# Side chains at a minibinder interface with dUTPase

The target was dUTPase from Mycoplasmatota.

Target sequence: MNLKKIFEMQRELDKAIINRNDVDASNSKITQAEFDEMKLLATLVETAEFANEVQSFKYWKANKTVNREKALEEFADILHFIGSFAYKYNVEPDIEPLILSNNVNRQICLLFSTISSAINNLNKYVIAQMLAIALGVAKLLNYSEDEIIHWYYVKNKKNYERIKERY

Starting minibinder: MKMQIMRNKTGVTVVVTIKEDAEKAEEYLKKKFPEVHVLEIELPDEDTGKPISYFFLSVDIKDKTDKEADELKEKIAKDVEKLIKQ

This is the structural model for those sequences.
Amino acid sequence: MNLKKIFEMQRELDKAIINRNDVDASNSKITQAEFDEMKLLATLVETAEFANEVQSFKYWKANKTVNREKALEEFADILHFIGSFAYKYNVEPDIEPLILSNNVNRQICLLFSTISSAINNLNKYVIAQMLAIALGVAKLLNYSEDEIIHWYYVKNKKNYERIKERY
Amino acid sequence: MKMQIMRNKTGVTVVVTIKEDAEKAEEYLKKKFPEVHVLEIELPDEDTGKPISYFFLSVDIKDKTDKEADELKEKIAKDVEKLIKQ
Repeated sequence: MNLKKIFEMQRELDKAIINRNDVDASNSKITQAEFDEMKLLATLVETAEFANEVQSFKYWKANKTVNREKALEEFADILHFIGSFAYKYNVEPDIEPLILSNNVNRQICLLFSTISSAINNLNKYVIAQMLAIALGVAKLLNYSEDEIIHWYYVKNKKNYERIKERY
Repeated sequence: MKMQIMRNKTGVTVVVTIKEDAEKAEEYLKKKFPEVHVLEIELPDEDTGKPISYFFLSVDIKDKTDKEADELKEKIAKDVEKLIKQ
């Protein structure tokens, strides 16, 4: 899948977020390492919210009816944070999906483990692996490339609206 | 899982789950490429609960056409598969 448009849109959104943070003096002294750790933590949180919409881990539930659009919306939130790293680290945007397990719970756990490993070693290789594994989850759930791009666009617009409301 | 291999325009990644296979793949790649990046992710095996590792071995390739990148990916896959089977 070619993610070039997603990386470009995320770059522009990140500029808007950074400009707001430059006006907030409490954030002006955060180191790059602290900021990267905050973004990795946010990526883990969004991955958990996505898993919660997929519902496949909820062994106690008899009815696991999924809201597909809500799940795609949460998947787009994952791509916002990984896309931020990807453009910063010059990751090649043409990424092949990587499926390591046909069990969607296992594949999501592999995504969590890959993101967590980056806390100690953030680089272009681990970021590309996050994207490949995330696209592997999308393949298992039959998300089309058009659906992924569409819901990223919807969430990107919402994120710009949230920036304006906080002015 | 045997071996998986993926690429983009600037990189190839080999994925194996056996340490000996990862060592063979790393040695092969080090002869062909200036740097080899290795990431290991350990999880419990789905069937046994014992530790299993995923080894991701990545190399940079120069910018290539899709055809050239596919040919290089296929060559690496064939060569590594042959080494792993020994």

All structures and binding effects described here came from prediction, and none was measured.

## The binder's third strand and adjoining loop

I41P/D45E was disfavored by the calculation relative to the starting design. On the binder's third strand, I41 had rested against target S113 and T114, whereas proline met L110 and S113. Position 45 only grazed target R106 with either acid. Proline lacks a backbone NH and fits strands poorly, a plausible cost, although the two mutations were not separated. The starting design remained the parent sequence, meaning the best design so far, on which each variant was built and against which it was judged.

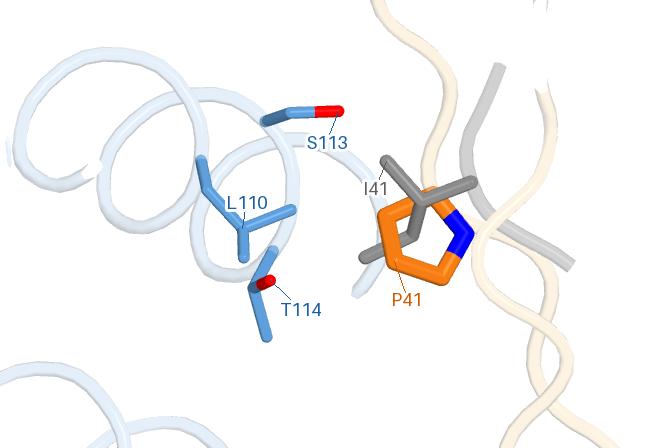
I41P beside target L110, S113 and T114, with the old side chain in gray, the new one in orange and target residues in blue. Only one of the repeated predictions is pictured each time, with dashes for its possible hydrogen bonds; some don't hold up in repeat predictions, and the text doesn't count them.

L43N, on the same strand, was predicted to destabilize the complex. Leucine had lain against target R106 and L110. Asparagine kept only L110, and binder E46 also lost its packing with R106. A leucine and the aliphatic stem of an arginine offer a greasy surface, which probably suited a polar amide less well.

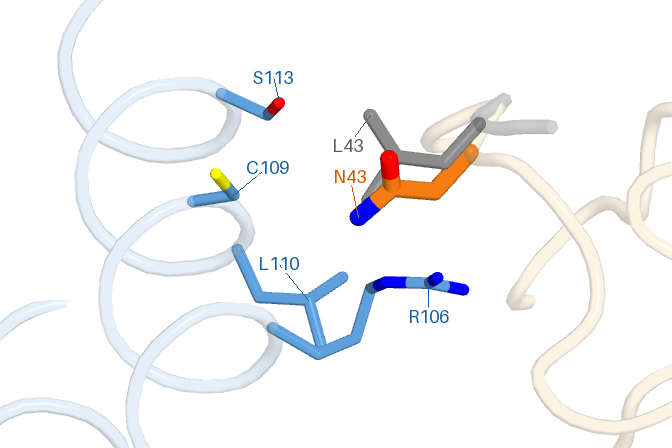
L43N with target R106, C109, L110 and S113.

For H37M/L43I, the predicted effect was negative. At position 37, also on the third strand, methionine preserved the contact with target Y125 but gave up histidine's hydrogen bond to N123. Isoleucine at 43 reached the same target residues as leucine, R106 and L110. The missing hydrogen bond was the more visible change, but a poorer fit of the branched isoleucine could also have contributed.

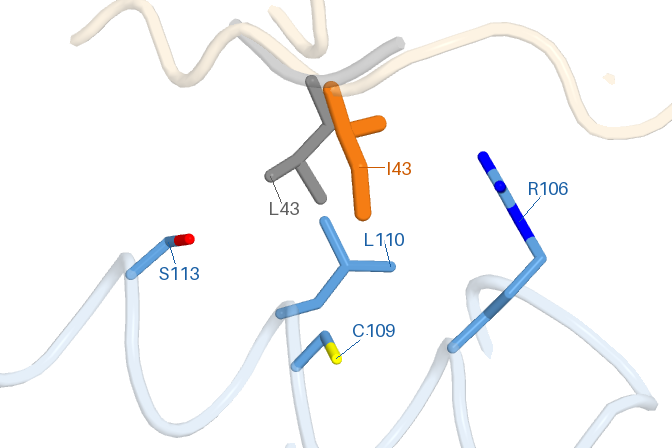
L43I among target R106, C109, L110 and S113.

The calculation disfavored E46D/K73A. The binder's loop residue E46 had hydrogen-bonded to target S101 and N103 and leaned on R106. Aspartate kept the S101 bond, reached the backbone of N102 and formed a salt bridge with R106. On the binder's second helix, however, alanine abolished the salt bridge from K73 to target E96, and binder M6 and R7 lost contacts with E96 too. Losses around E96 may have outweighed the loop's new interactions.

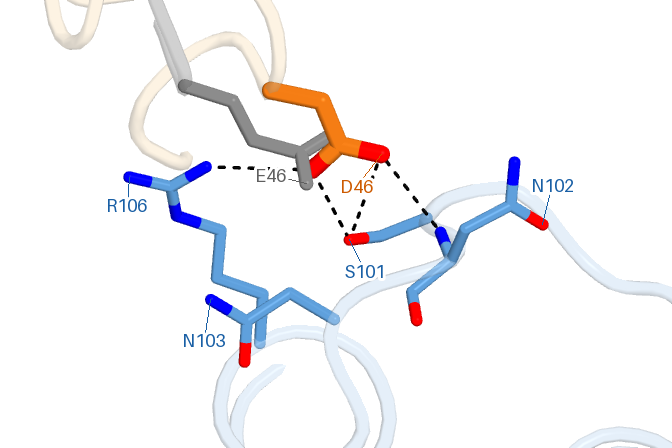
E46D near target S101, N102, N103 and R106, with the old binder superimposed on the new pose.

## The first two strands

Q4L left the predicted stability of the complex about unchanged and was not kept. On the binder's first strand, glutamine had touched target L98 and hydrogen-bonded to the backbone of I99. Leucine merely brushed L98, I99 and L100. The hydrogen bond therefore seemed dispensable, and a hydrophobic side chain brought no evident benefit in such loose contact.

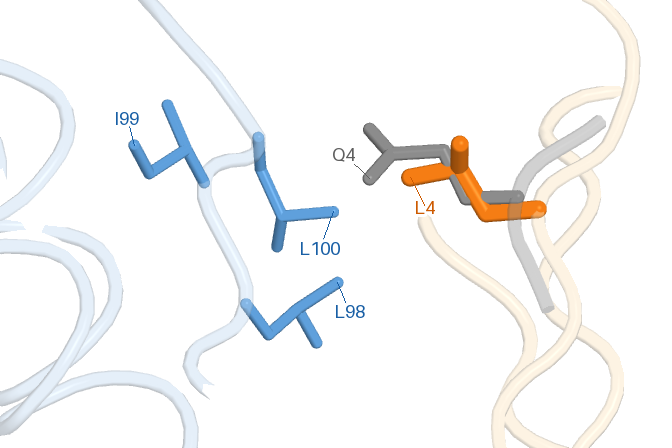
Q4L alongside target L98, I99 and L100.

G11F was strongly favored by the calculation. Glycine, on the binder's second strand, had made no lasting contact with the target, while phenylalanine settled against Y125 and A128 on a target helix. Binder R7 also gained packing and a backbone-to-backbone hydrogen bond with target E96. The ring probably covered a hydrophobic patch that glycine had left bare, and may have steadied the neighboring strand. This variant became the parent sequence.

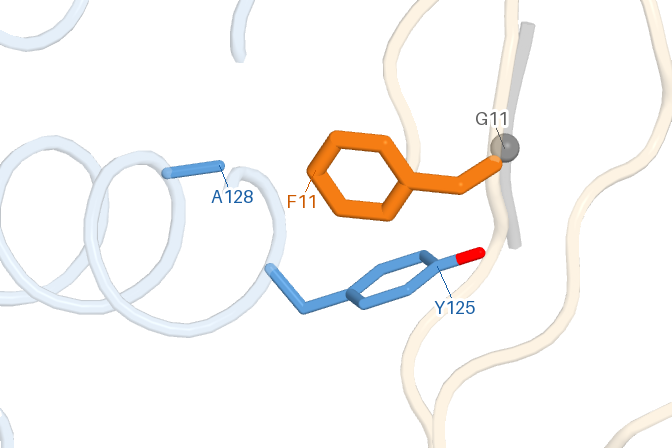
G11F next to target Y125 and A128.

F11Y/V15I was predicted to destabilize the complex relative to this new parent sequence. Tyrosine still met target Y125 and A128. Farther along the second strand, V15 had touched both L98 and L100 of the target, but isoleucine touched only L98. Binder R7 lost its backbone hydrogen bonds to target E96. Each mutation added little bulk, yet either the hydroxyl or the methyl group might have disturbed a close fit.

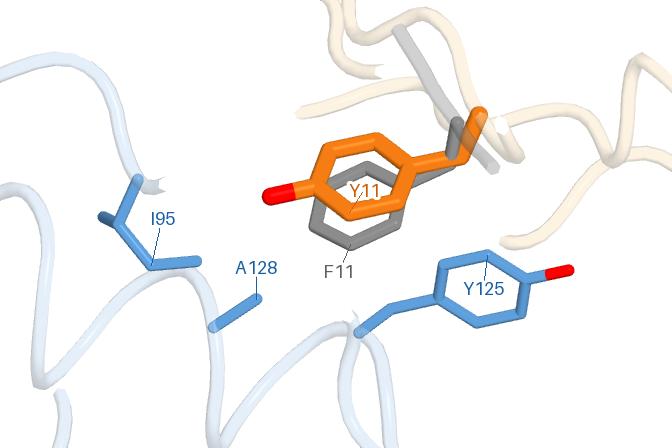
F11Y with target I95, Y125 and A128.

## The fourth strand and the target's long loop

Y54I/F56S had a large negative predicted effect. On the binder's fourth strand, Y54 had covered target L100 and L110 and hydrogen-bonded to R106, while F56 had lain against L100, Q129 and I133. Isoleucine retained only L100, and serine offered just a hydrogen bond to Q129. Removing both rings probably left a largely hydrophobic surface poorly filled, though the share of each was unknown.

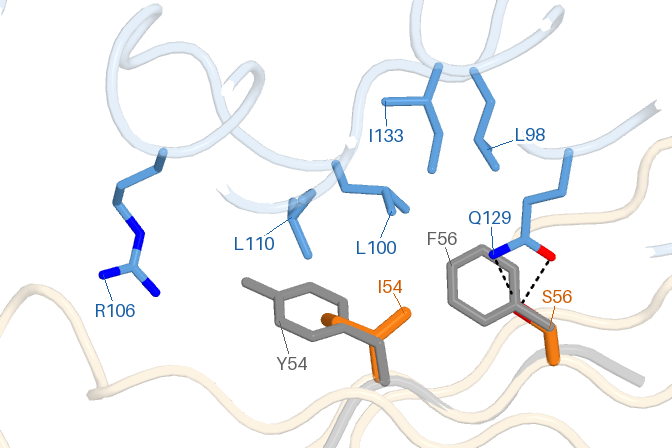
F56S and Y54I facing target L98, L100, R106, L110, Q129 and I133.

The calculation neither favored nor disfavored N8G/E46Q, and the parent sequence stayed as it was. In a binder loop, N8 had hydrogen-bonded to the backbone of target E92 and touched E92 and I95. Glycine only skimmed D94 and I95, but binder K9 gained a backbone-to-backbone hydrogen bond with D94, which may have compensated. Glutamine at 46 lost the bond to target S101 while staying against R106, suggesting that length mattered more there than charge.

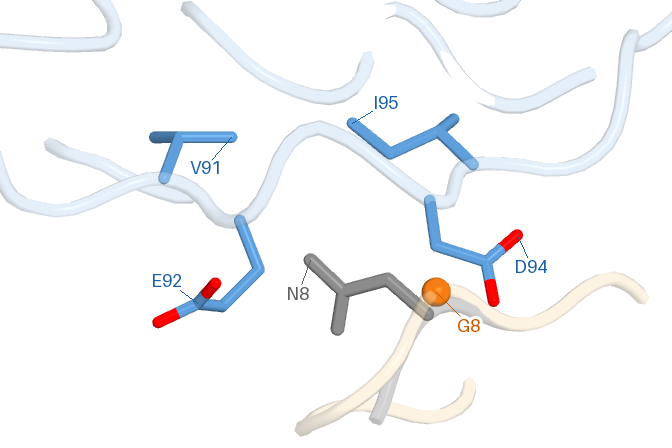
N8G beside target V91, E92, D94 and I95.

I5Y was disfavored by the calculation. Isoleucine, on the binder's first strand, had only grazed target L98, and tyrosine found no consistent partner on the target. Binder R7 lost its packing and backbone-to-backbone bond with target E96. The direct contacts explained little, and the larger ring may instead have shifted the strand.

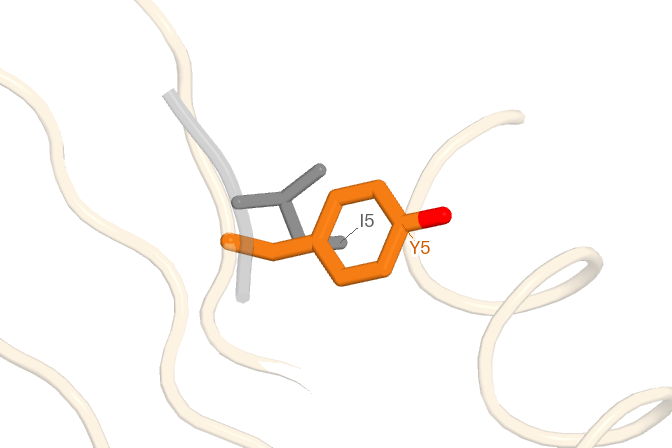
I5Y, with no target residue close enough to be drawn.

The predicted effect of D66F was negative. On the binder's second helix, D66 had sat near the like charge of target D94, and phenylalanine replaced that apparent repulsion with direct contact. However, binder R7 and N8 lost hydrogen bonds to the backbone of target E96 and E92, respectively. An aromatic ring is a poor partner for a carboxylate, and its bulk may have unsettled these neighboring interactions.

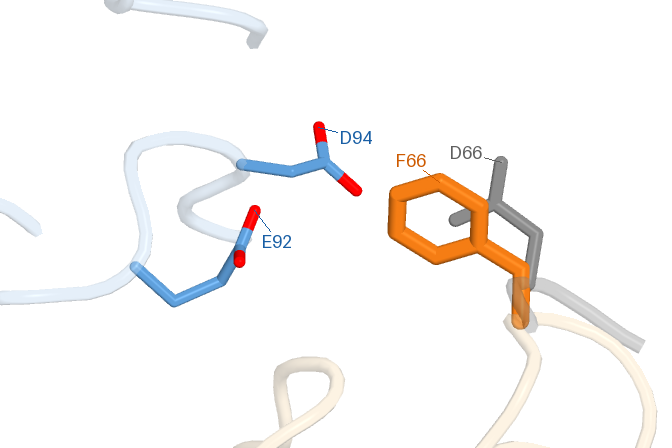
D66F near target E92 and D94.

## Around target R106 and L98

L43D/F56P was predicted to destabilize the complex greatly. Aspartate gave up leucine's contacts with target R106 and L110 and only brushed C109 and S113, forming no salt bridge with the arginine. Proline at 56 kept target Q129 but lost L100 and I133. Both mutations stripped away hydrophobic contact, and proline may also have distorted the fourth strand. The result agreed with the earlier variants at these positions without separating their effects.

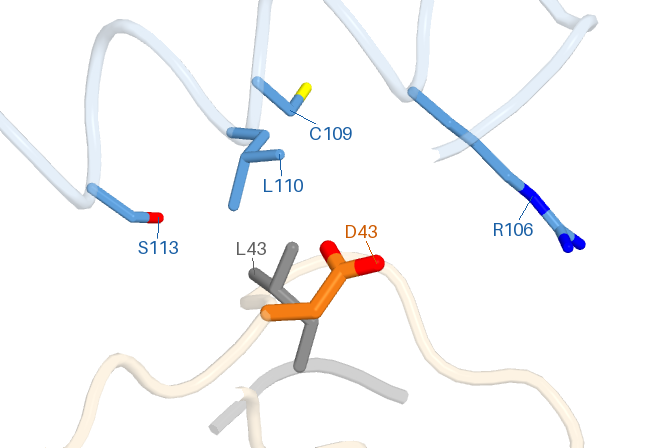
L43D with target R106, C109, L110 and S113.

The calculation disfavored E46V. Glutamate had hydrogen-bonded to target S101 and rested along R106, whereas valine lost the bond and scarcely reached the arginine. Binder R7 also lost its backbone-to-backbone bond with target E96. Since glutamine had been tolerated in N8G/E46Q without the S101 bond, valine's short, branched shape was a likelier explanation than the loss of that bond.

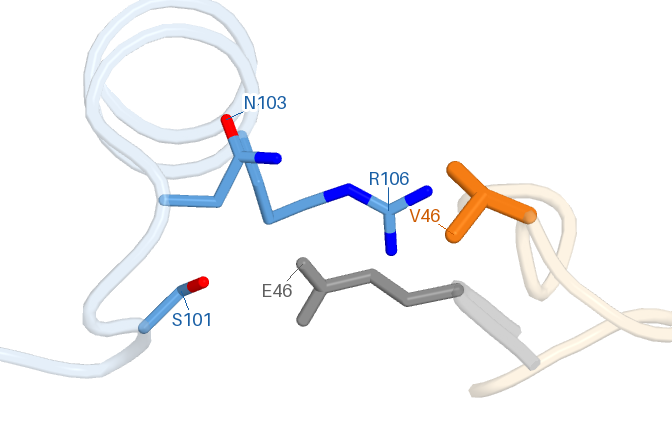
E46V near target S101, N103 and R106.

M6Q/E46S also had a negative predicted effect. On the binder's first strand, glutamine kept methionine's contact with target L98, added one with E96 and hydrogen-bonded to the backbone of P97. Yet the adjacent binder R7 lost its backbone bonds to E96. Serine at 46, like valine, lost the S101 bond and hardly reached R106. Either mutation could have been responsible, and the added polar contact did not rescue the pair.

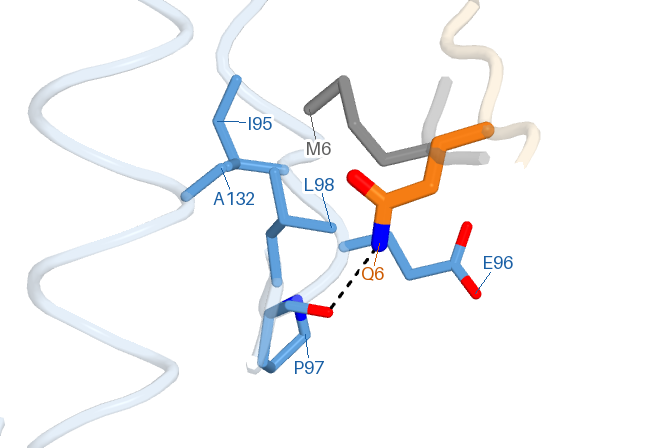
M6Q among target I95, E96, P97, L98 and A132.

## Near target L100, E92 and N123

Q4K/K30L was predicted to stabilize the complex. Lysine at 4 lay against target L100, just as glutamine had in the parent sequence. Position 30, on the binder's first helix, made no sustained target contact as either lysine or leucine. The contacts thus did not explain the gain, and neither mutation could be credited alone. Both joined G11F in the parent sequence.

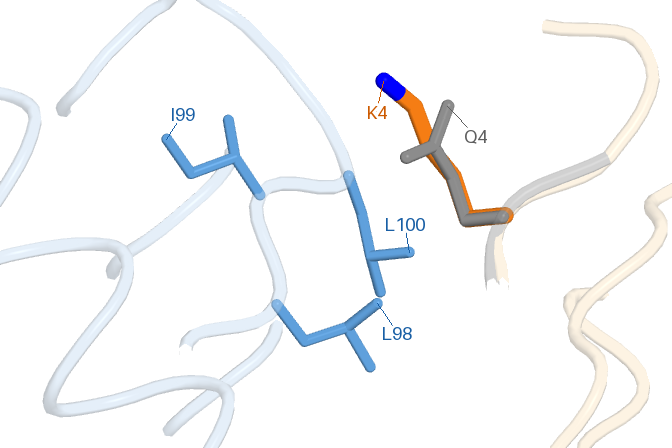
Q4K alongside target L98, I99 and L100.

K9Y/T10Y was strongly disfavored by the calculation. Both positions, in the loop between the binder's first two strands, continued to touch target E92, but the backbone hydrogen bond from position 9 disappeared. Binder R7 lost its salt bridge, packing and backbone-to-backbone bond with target E96. Adjacent bulky rings probably crowded this turn, and the change also removed a positive charge from beside an acidic stretch of the target.

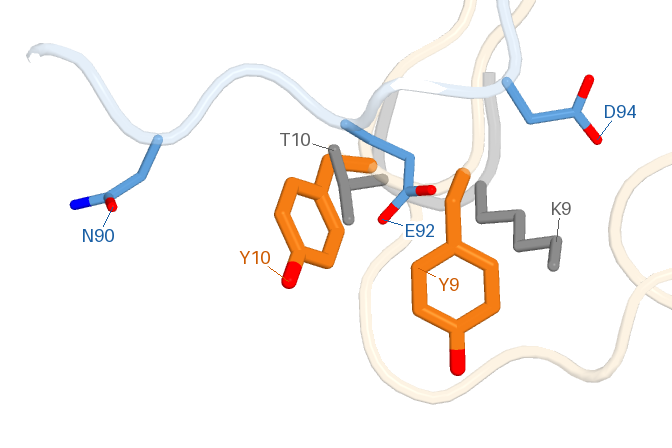
K9Y and T10Y near target N90, E92 and D94.

For N8S/L39N, the predicted effect was negative. Serine stayed against target E92 but lost asparagine's bond to its backbone and the contact with I95. On the binder's third strand, L39 had been only loosely engaged, while asparagine hydrogen-bonded to target S117 and N121 and touched V126. Elsewhere, binder K9 lost its bond to E92 and R7 its salt bridge to E96. Since glycine at 8 had been tolerated, with a new bond from K9, the cost might have come from uncompensated loop changes or from desolvating N39.

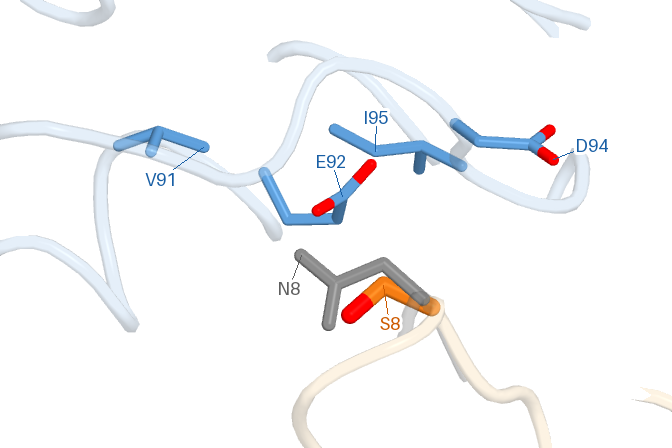
N8S beside target V91, E92, D94 and I95.

V12I/H37E was predicted to destabilize the complex substantially. Position 12, on the binder's second strand, had no regular target contact before or after. Glutamate at 37 preserved histidine's interactions with target N123 and Y125 and added a hydrogen bond to N121. Nevertheless, binder R7 lost its salt bridge, packing and backbone-to-backbone bond with target E96. The local contacts did not account for so large a penalty, which might have reflected a partly buried charge or altered packing within the binder.

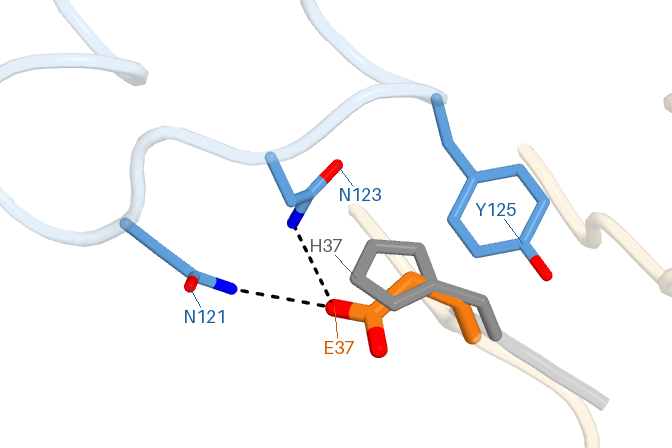
H37E with target N121, N123 and Y125.

## The interface as a whole

The best design carried Q4K/G11F/K30L. The calculation strongly favored it over the starting design, and its interface was predicted with confidence.

Final minibinder: MKMKIMRNKTFVTVVVTIKEDAEKAEEYLLKKFPEVHVLEIELPDEDTGKPISYFFLSVDIKDKTDKEADELKEKIAKDVEKLIKQ

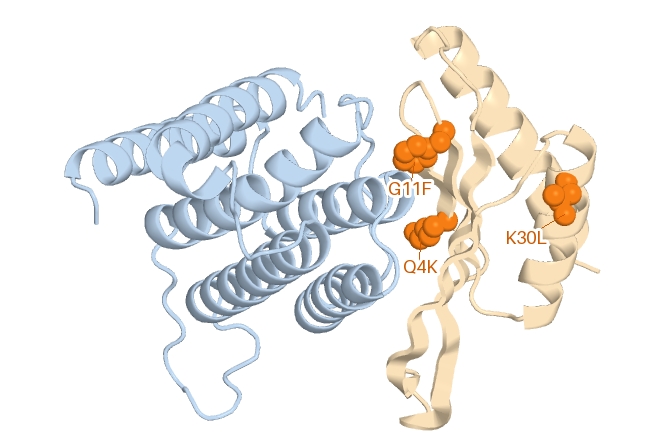
The final complex, with the target in pale blue, the binder in pale orange and side chains that differ from the start as orange spheres.

The predictions favored hydrophobic coverage of the target's helices and of L98 and L100. The clearest gain came from phenylalanine at binder position 11, against target Y125 and A128. Leucine at 43 suited target R106 and L110, and a long side chain at 46, glutamate or perhaps glutamine, maintained contact with R106. Evidence from paired mutations supported aromatic residues at 54 and 56 over target L100, L110 and I133, valine at 15, isoleucine at 41 and histidine at 37. Position 4 was more permissive, with lysine favored in combination with L30.

Along the target's acidic stretch from E92 to E96, the predictions favored keeping binder R7, K9 and K73 and the backbone hydrogen bonds of R7 to E96, whose loss accompanied many disfavored variants. They argued against variants with proline in the contacting strands, short polar residues at 43 or 56, or new aromatic bulk at 5, 9, 10 or 66. An added hydrogen bond or salt bridge was not enough to improve predicted binding when established packing or backbone contacts were lost with it.